Client: What is the target, and where is the site?

Consultant: It is an antibiotic biosynthesis monooxygenase from Actinomycetes. The site spans helices, strands and loops, mixing charged and hydrophobic side chains. All structures and binding effects here come from evaluating modelled interfaces, not from measurement.

Client: The target sequence is: MSGEVRVLVHHHAEEPEEIRRAYHEVSSALAGVPGMLGNELLESVAGRPGFVVLSRWRDLRSFLAWEQGAEHRRSTAPLRPYQDRDLPVPYAIYQVSAAY

The starting binder, a nanobody numbered sequentially along its chain, is: QVQLQESGGGLVQAGGSLRLSCAASGRTDSIYSMGWFRKAPGKEREFVAAIDLEDGGIYYADSVKGRFAFSRDNAKNTVYLQMNSLKPEDTAVYYCVAGTGYYGGLRISILYKYWGQGTQVTVSS

The two are predicted to dock like this:
């Protein structure tokens, strides 16, 4: 078990290109964040329309250090308006339990 | 760097009301959410209510929606939880929380950086 963490945040907008643009702006500012292994923008192809920003982290501590830091707030501001607030739980945090 | 002080807990009969207060002090310009969680014996911490301090949005757990009302005093960095129609299952230690996170995490306990000491609410039948 690697102890790696996956964080999923749901987003939606009437104009999907706004999310894509915001995602690229945010992700270009995330270079060098300690413990971040990468991130992806996932677009729904079935089910609920919208996007998920999936970030991968070395461990929970590195994610929490970043999420609670001042630079996280500023760097993620472009995406914040698009969080899917119609979902009861738009934000999920997982630890990798197994992988093949 | 942020201190949270709760008040207003106590013993009340079922159907009664209590008003919880939480005052934030210190580096309060760094917080972007405030809210309440509760912990009953033998249960996990449960989200109760929270406010997004940037847009003013207020969110409630389904179990308290319609009975509890969240409000704030912007001038004093203070939030309130008016708890009406109290039931024995509302008995818990209520914790004020404050966070720096933004992304849909208002309901997730590990994303809150600052926690008060808790105030006991006991609802007798």
């Amino acid at each position: 078990m690697s102890g790696e963490v996956r964080v999923l945040v749901h987003h939606h907008a009437e104009e999907p290109e706004e999310i894509r643009r915001a995602y690229h702006e945010v992700s270009s500012a995330l270079a060098g964040v300690p413990g971040m292994l990468g991130n992806e923008l996932l677009e729904s192809v079935a089910g609920r329309p919208g996007f998920v920003v999936l970030s991968r982290w070395r461990d929970l501590r590195s994610f929490l250090a970043w999420e609670q830091g001042a630079e996280h707030r500023r760097s993620t501001a472009p995406l914040r308006p698009y969080q899917d607030r119609d979902l009861p739980v738009p934000y999920a945090i997982y630890q990798v339990s197994a992988a093949y | 760097q942020v201190q949270l002080q709760e008040s207003g807990g106590g013993l009340v009969q079922a159907g009664g009301s209590l008003r919880l207060s939480c005052a934030a002090s210190g580096r309060t310009d760094s917080i972007y959410s405030m809210g309440w969680f509760r912990k009953a014996p033998g249960k996990e911490r449960e989200f109760v209510a929270a406010i997004d301090l940037e847009d003013g949005g207020i969110y409630y757990a389904d179990s308290v929606k319609g009975r509890f009302a969240f409000s704030r005093d912007n001038a004093k960095n203070t939030v309130y939880l008016q708890m009406n129609s109290l039931k024995p299952e509302d008995t818990a230690v209520y914790y004020c929380v404050a966070g720096t996170g933004y992304y849909g995490g208002l309901r997730i306990s590990i994303l809150y950086k600052y926690w008060g000491q808790g105030t006991q609410v006991t609802v007798s039948s």

How does histidine in place of the binder's Leu111 affect the bound state?

Consultant: It is predicted to be destabilised. Leu111, in CDR3, rests against the target's Phe63, Glu67, Tyr91 and Ile93. The mutant cannot be placed reliably; a polar ring probably suits this largely hydrophobic patch poorly.

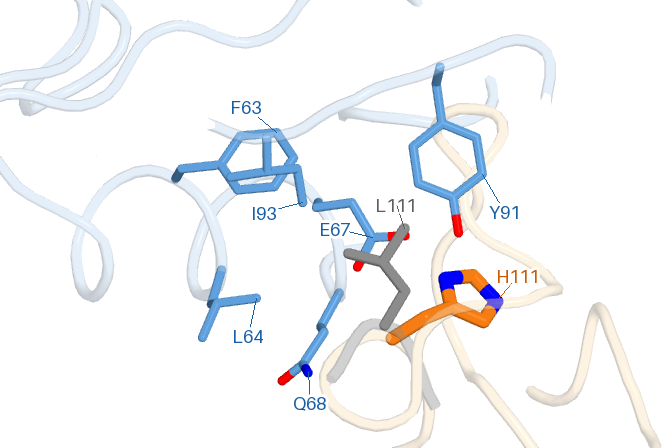
Histidine in place of Leu111 near Phe63 and Tyr91, with the old side chain gray, the new orange and target residues blue. The close-ups each come from a single predicted structure, whose polar contacts are dashed; the discussion ignores those that don't recur across predictions.

Client: Suppose CDR3 has leucine in place of Gly105. What happens?

Consultant: Binding would probably weaken. Gly105 only grazes the target's Tyr91, and no dependable pose emerges with leucine, which may be too bulky.

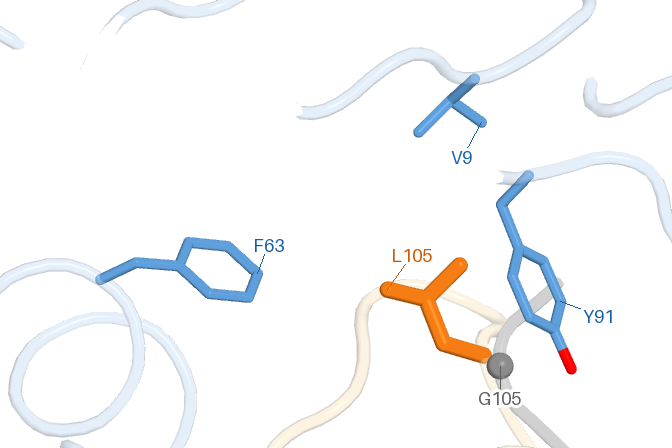
Leucine in place of Gly105, with the target's Val9, Phe63 and Tyr91.

Client: Imagine valine in place of Gly101. How does affinity compare?

Consultant: It is predicted to be higher, making this the current lead. Glycine skims the target's Glu67, whereas valine's backbone hydrogen-bonds to Arg73. The binder's Tyr59, Ile108 and Ile110 also gain contacts, so valine may steady the loop.

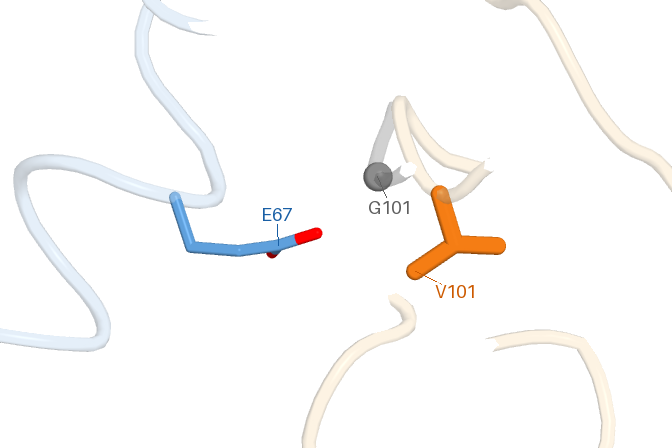
Valine in place of Gly101, with the target's Glu67.

Client: Is threonine in place of Gly104, alanine in place of Gly105 and asparagine in place of Lys113 an improvement?

Consultant: No, a large predicted regression. In the current lead, Gly104's backbone bonds to the target's Gln83, Gly105 brushes Tyr91 and Lys113 lies against Gln68. The mutant has no trustworthy pose, and no single swap can be blamed.

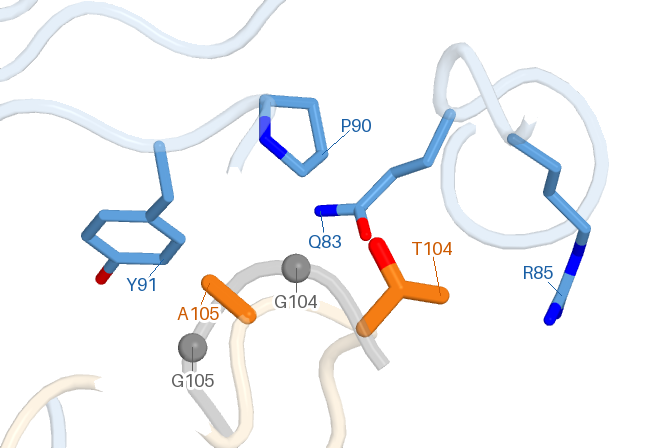
Threonine and alanine in place of Gly104 and Gly105, overlaid on the earlier pose near the target's Gln83 and Tyr91.

Client: Does affinity stay intact with histidine in place of Thr100, glutamine in place of Tyr102 and asparagine in place of Tyr103?

Consultant: No, predicted affinity drops sharply. Histidine trades hydrogen bonds to the target's Glu67 and Arg73 for one to Gln68. Glutamine bonds to Arg80 but gives up His72, Arg73 and Gln83, while asparagine loses most of tyrosine's grip around Arg85. The binder's Glu54 also loses its salt bridge to Arg80.

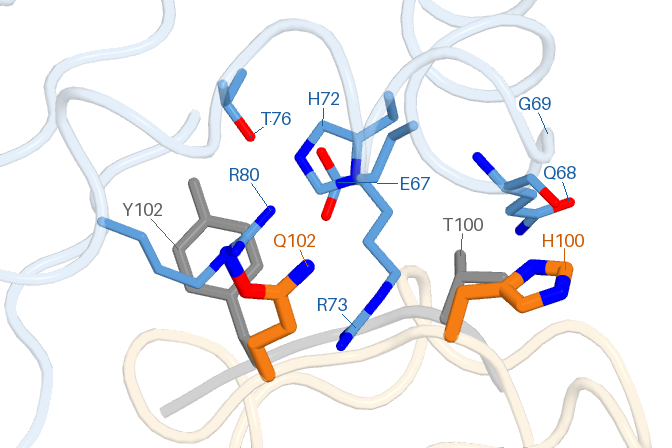
Glutamine in place of Tyr102 and histidine in place of Thr100, near the target's Gln68, Arg73 and Arg80.

Client: What does arginine in place of Tyr32, in CDR1, do to the bound state?

Consultant: The model has it destabilised. Both residues lie against the target's Arg73, but arginine brings like charges together, a plausible cost.

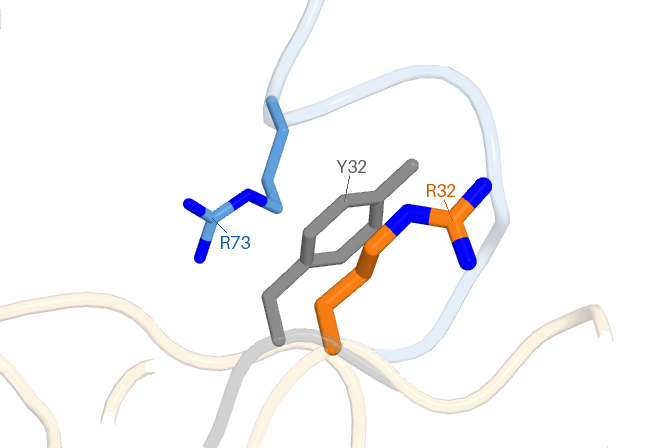
Arginine in place of Tyr32, with the target's Arg73.

Client: Suppose we have aspartate in place of Tyr102?

Consultant: Binding would likely improve greatly, and this becomes the current lead. Aspartate gives up packing on the target's His72 and Arg73 but keeps contact with Arg80 and a hydrogen bond to Gln83. Negative charge near two arginines probably helps, though this model shows no salt bridge from it.

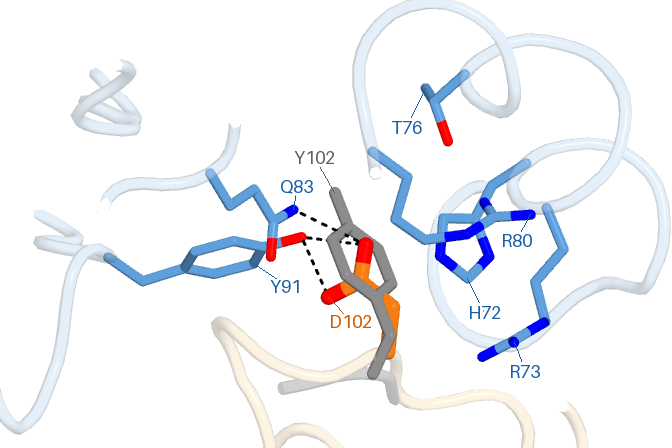
Aspartate in place of Tyr102, near the target's Arg73, Arg80 and Gln83.

Client: Picture serine in place of Thr100, tyrosine in place of Asp102 and threonine in place of Gly105. How does that compare?

Consultant: Expected affinity is far lower. Serine keeps threonine's hydrogen bonds but not its packing on the target's Gln68 and Arg73. Threonine at 105 meets Tyr91, while the binder's Arg107 loses its bond to Pro88. Restoring tyrosine undoes a favourable swap, which probably contributes.

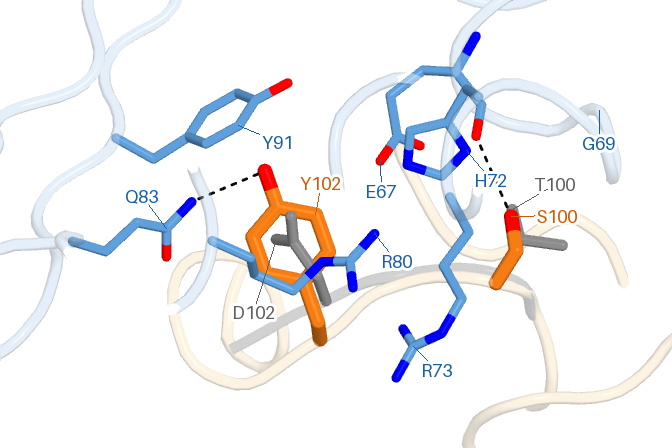
Tyrosine in place of Asp102 and serine in place of Thr100, near the target's Glu67, Arg73 and Arg80.

Client: Does tryptophan in place of Tyr32, isoleucine in place of Gly104 and alanine in place of Gly105 improve binding?

Consultant: Yes, a predicted improvement, and all three carry into the current lead. Tryptophan stays against the target's Arg73. Isoleucine exchanges glycine's backbone bond to Gln83 for packing across Gln83, Arg85, Pro90 and Tyr91, and alanine settles on Tyr91. The binder's Asp102 gains a salt bridge to Arg73. Fuller packing may help, but the credit cannot be divided.

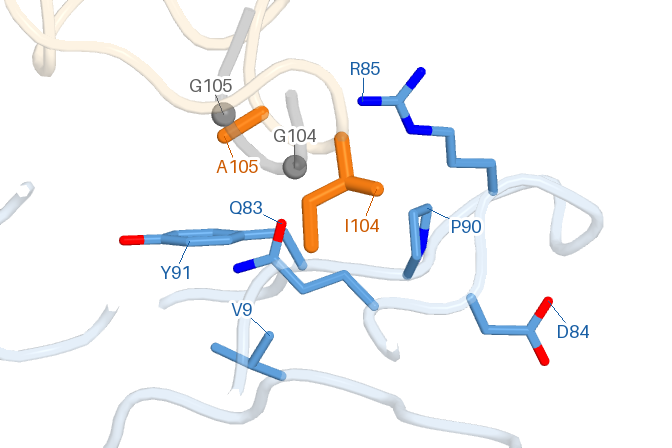
Isoleucine and alanine in place of Gly104 and Gly105, near the target's Arg85, Pro90 and Tyr91.

Client: Is affinity preserved with isoleucine in place of Arg107, valine in place of Ile108 and histidine in place of Leu111?

Consultant: No, computed affinity falls steeply, with no credible pose. Arg107 normally bonds to the backbone of the target's Pro88, while Ile108 and Leu111 cover Tyr91. Histidine is unfavourable alone in the starting binder, so it is a suspect.

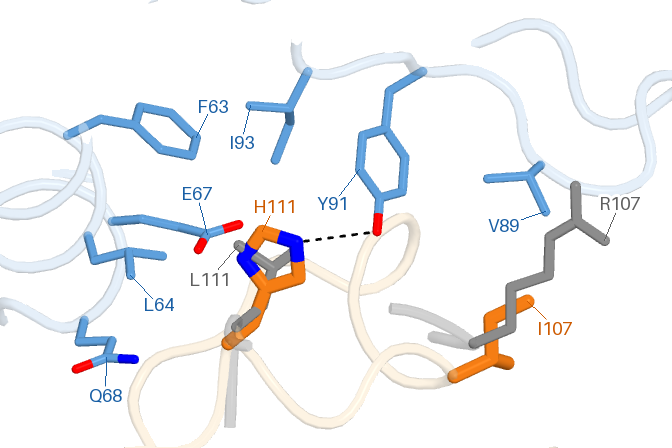
Histidine in place of Leu111 and isoleucine in place of Arg107, near the target's Phe63, Val89 and Tyr91.

Client: How does the bound state fare with methionine in place of Leu111?

Consultant: It is strongly destabilised in the prediction. Methionine still touches the target's Phe63, Glu67 and Tyr91, but the backbone bond to Gln68 goes, as does Glu54's bridge to Arg80. Leucine's shape seems to matter beyond being hydrophobic.

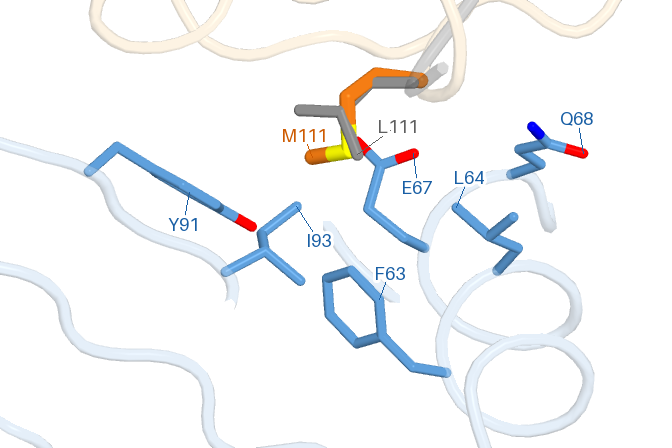
Methionine in place of Leu111, near the target's Phe63, Gln68 and Tyr91.

Client: What would follow from tyrosine in place of Asp55, isoleucine in place of Thr100 and threonine in place of Ile104?

Consultant: Binding would probably weaken greatly, and the pose is uncertain. The swaps remove an acid paired with the target's Arg85, a hydroxyl bonded to Glu67's backbone and some hydrophobic bulk against Pro90 and Tyr91. Any could matter.

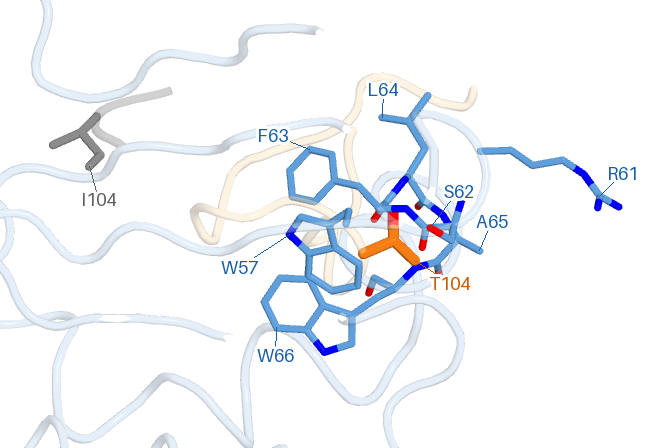
Threonine in place of Ile104, overlaid on the earlier pose, with the target's Trp57, Phe63 and Trp66.

Client: Imagine only leucine in place of Ile108. How does affinity compare?

Consultant: It is modelled as roughly unchanged, so the current lead stays. Either isomer rests on the target's Tyr91, and an added contact from the binder's Ile110 to Leu64 brings no clear benefit.

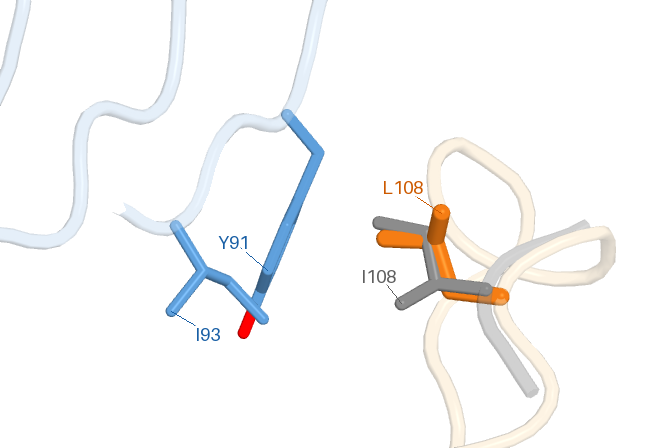
Leucine in place of Ile108, with the target's Tyr91 and Ile93.

Client: Is glutamine in place of Ile104 an improvement?

Consultant: No, a large computed regression. Glutamine adds hydrogen bonds to the target's Gln83 and the backbones of His10 and Asp84, but packing on Arg85 and Glu54's bridge to Arg80 disappear. The new bonds may not repay the cost of burying an amide.

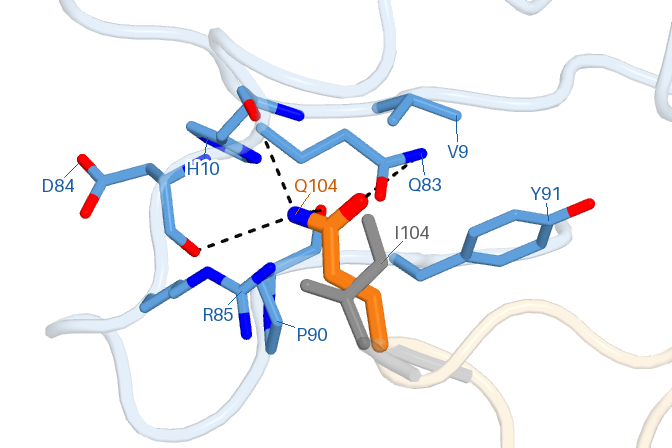
Glutamine in place of Ile104, near the target's His10, Gln83 and Asp84.

Client: Does leucine in place of Ile104 leave affinity intact?

Consultant: No, predicted affinity drops. Leucine touches the same target residues, so its own contacts do not explain this. Glu54's bridge to Arg80 is lost again, perhaps because different branching shifts the binder.

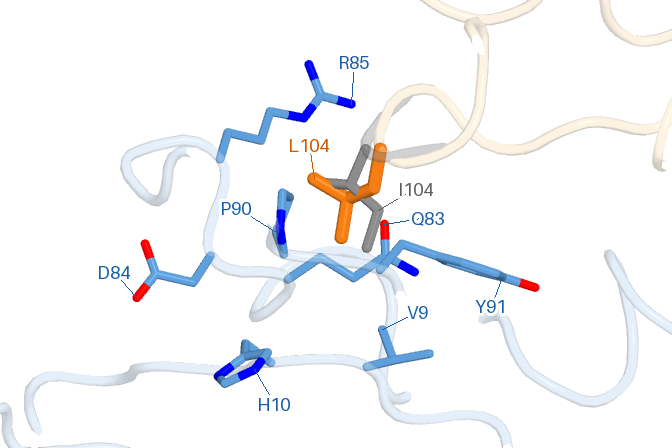
Leucine in place of Ile104, near the target's Gln83, Arg85, Pro90 and Tyr91.

Client: How is the bound state affected by histidine in place of Tyr103, valine in place of Ile110 and isoleucine in place of Leu111?

Consultant: Strong destabilisation is predicted. Histidine retains contact with the target's Arg85, but valine hardly reaches Leu60 and loses the backbone bond to Gln68, while isoleucine trades Phe63 for Ile93. The binder's Glu54 and Val101 also lose their links to Arg80 and Arg73.

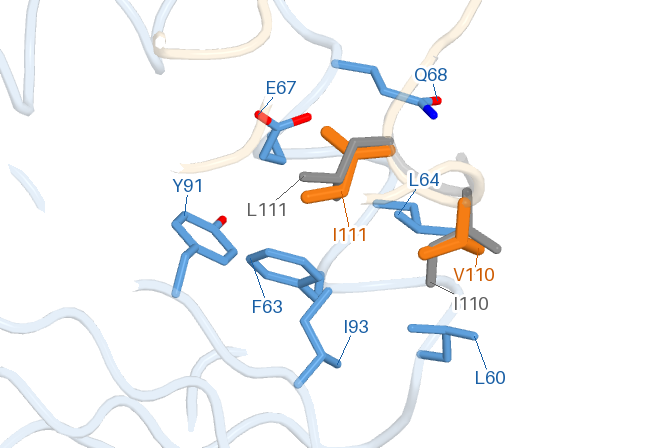
Isoleucine in place of Leu111 and valine in place of Ile110, near the target's Leu60, Phe63 and Gln68.

Client: Which design is best overall?

Consultant: The one carrying Trp32, Val101, Asp102, Ile104 and Ala105. It has a confidently modelled interface and is predicted to bind far better than the start: QVQLQESGGGLVQAGGSLRLSCAASGRTDSIWSMGWFRKAPGKEREFVAAIDLEDGGIYYADSVKGRFAFSRDNAKNTVYLQMNSLKPEDTAVYYCVAGTVDYIALRISILYKYWGQGTQVTVSS

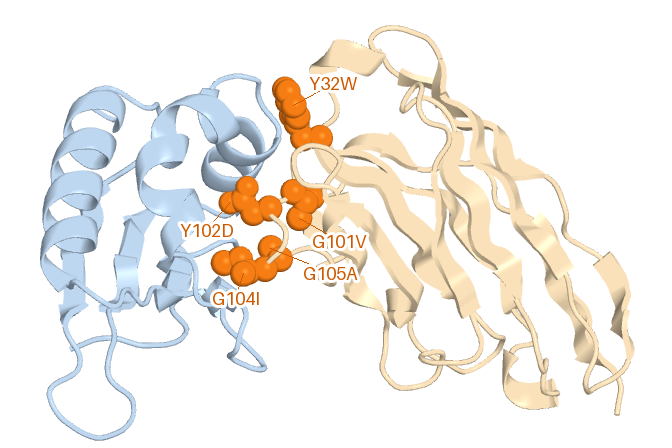
The final complex, with the target pale blue, the binder pale orange and changed side chains as orange spheres.

Client: What does this target want from a binder?

Consultant: The predictions favour acids facing its arginines: the binder's Asp52 to Arg73, Glu54 and Asp102 to both Arg73 and Arg80, and Asp55 to Arg85. They favour closely fitted hydrophobic side chains around the target's Tyr91: isoleucine at binder position 104, a small residue at 105, isoleucine or leucine at 108, and leucine at 111. Valine is preferred to glycine at 101, while Thr100, Arg107 and Ile110 supply further hydrogen bonds.

They disfavour positive charge at 32, leucine at 105, glutamine or leucine at 104, and histidine or methionine at 111. Several weaker mutants lose Glu54's bridge to Arg80, so a swap is best judged across the whole interface.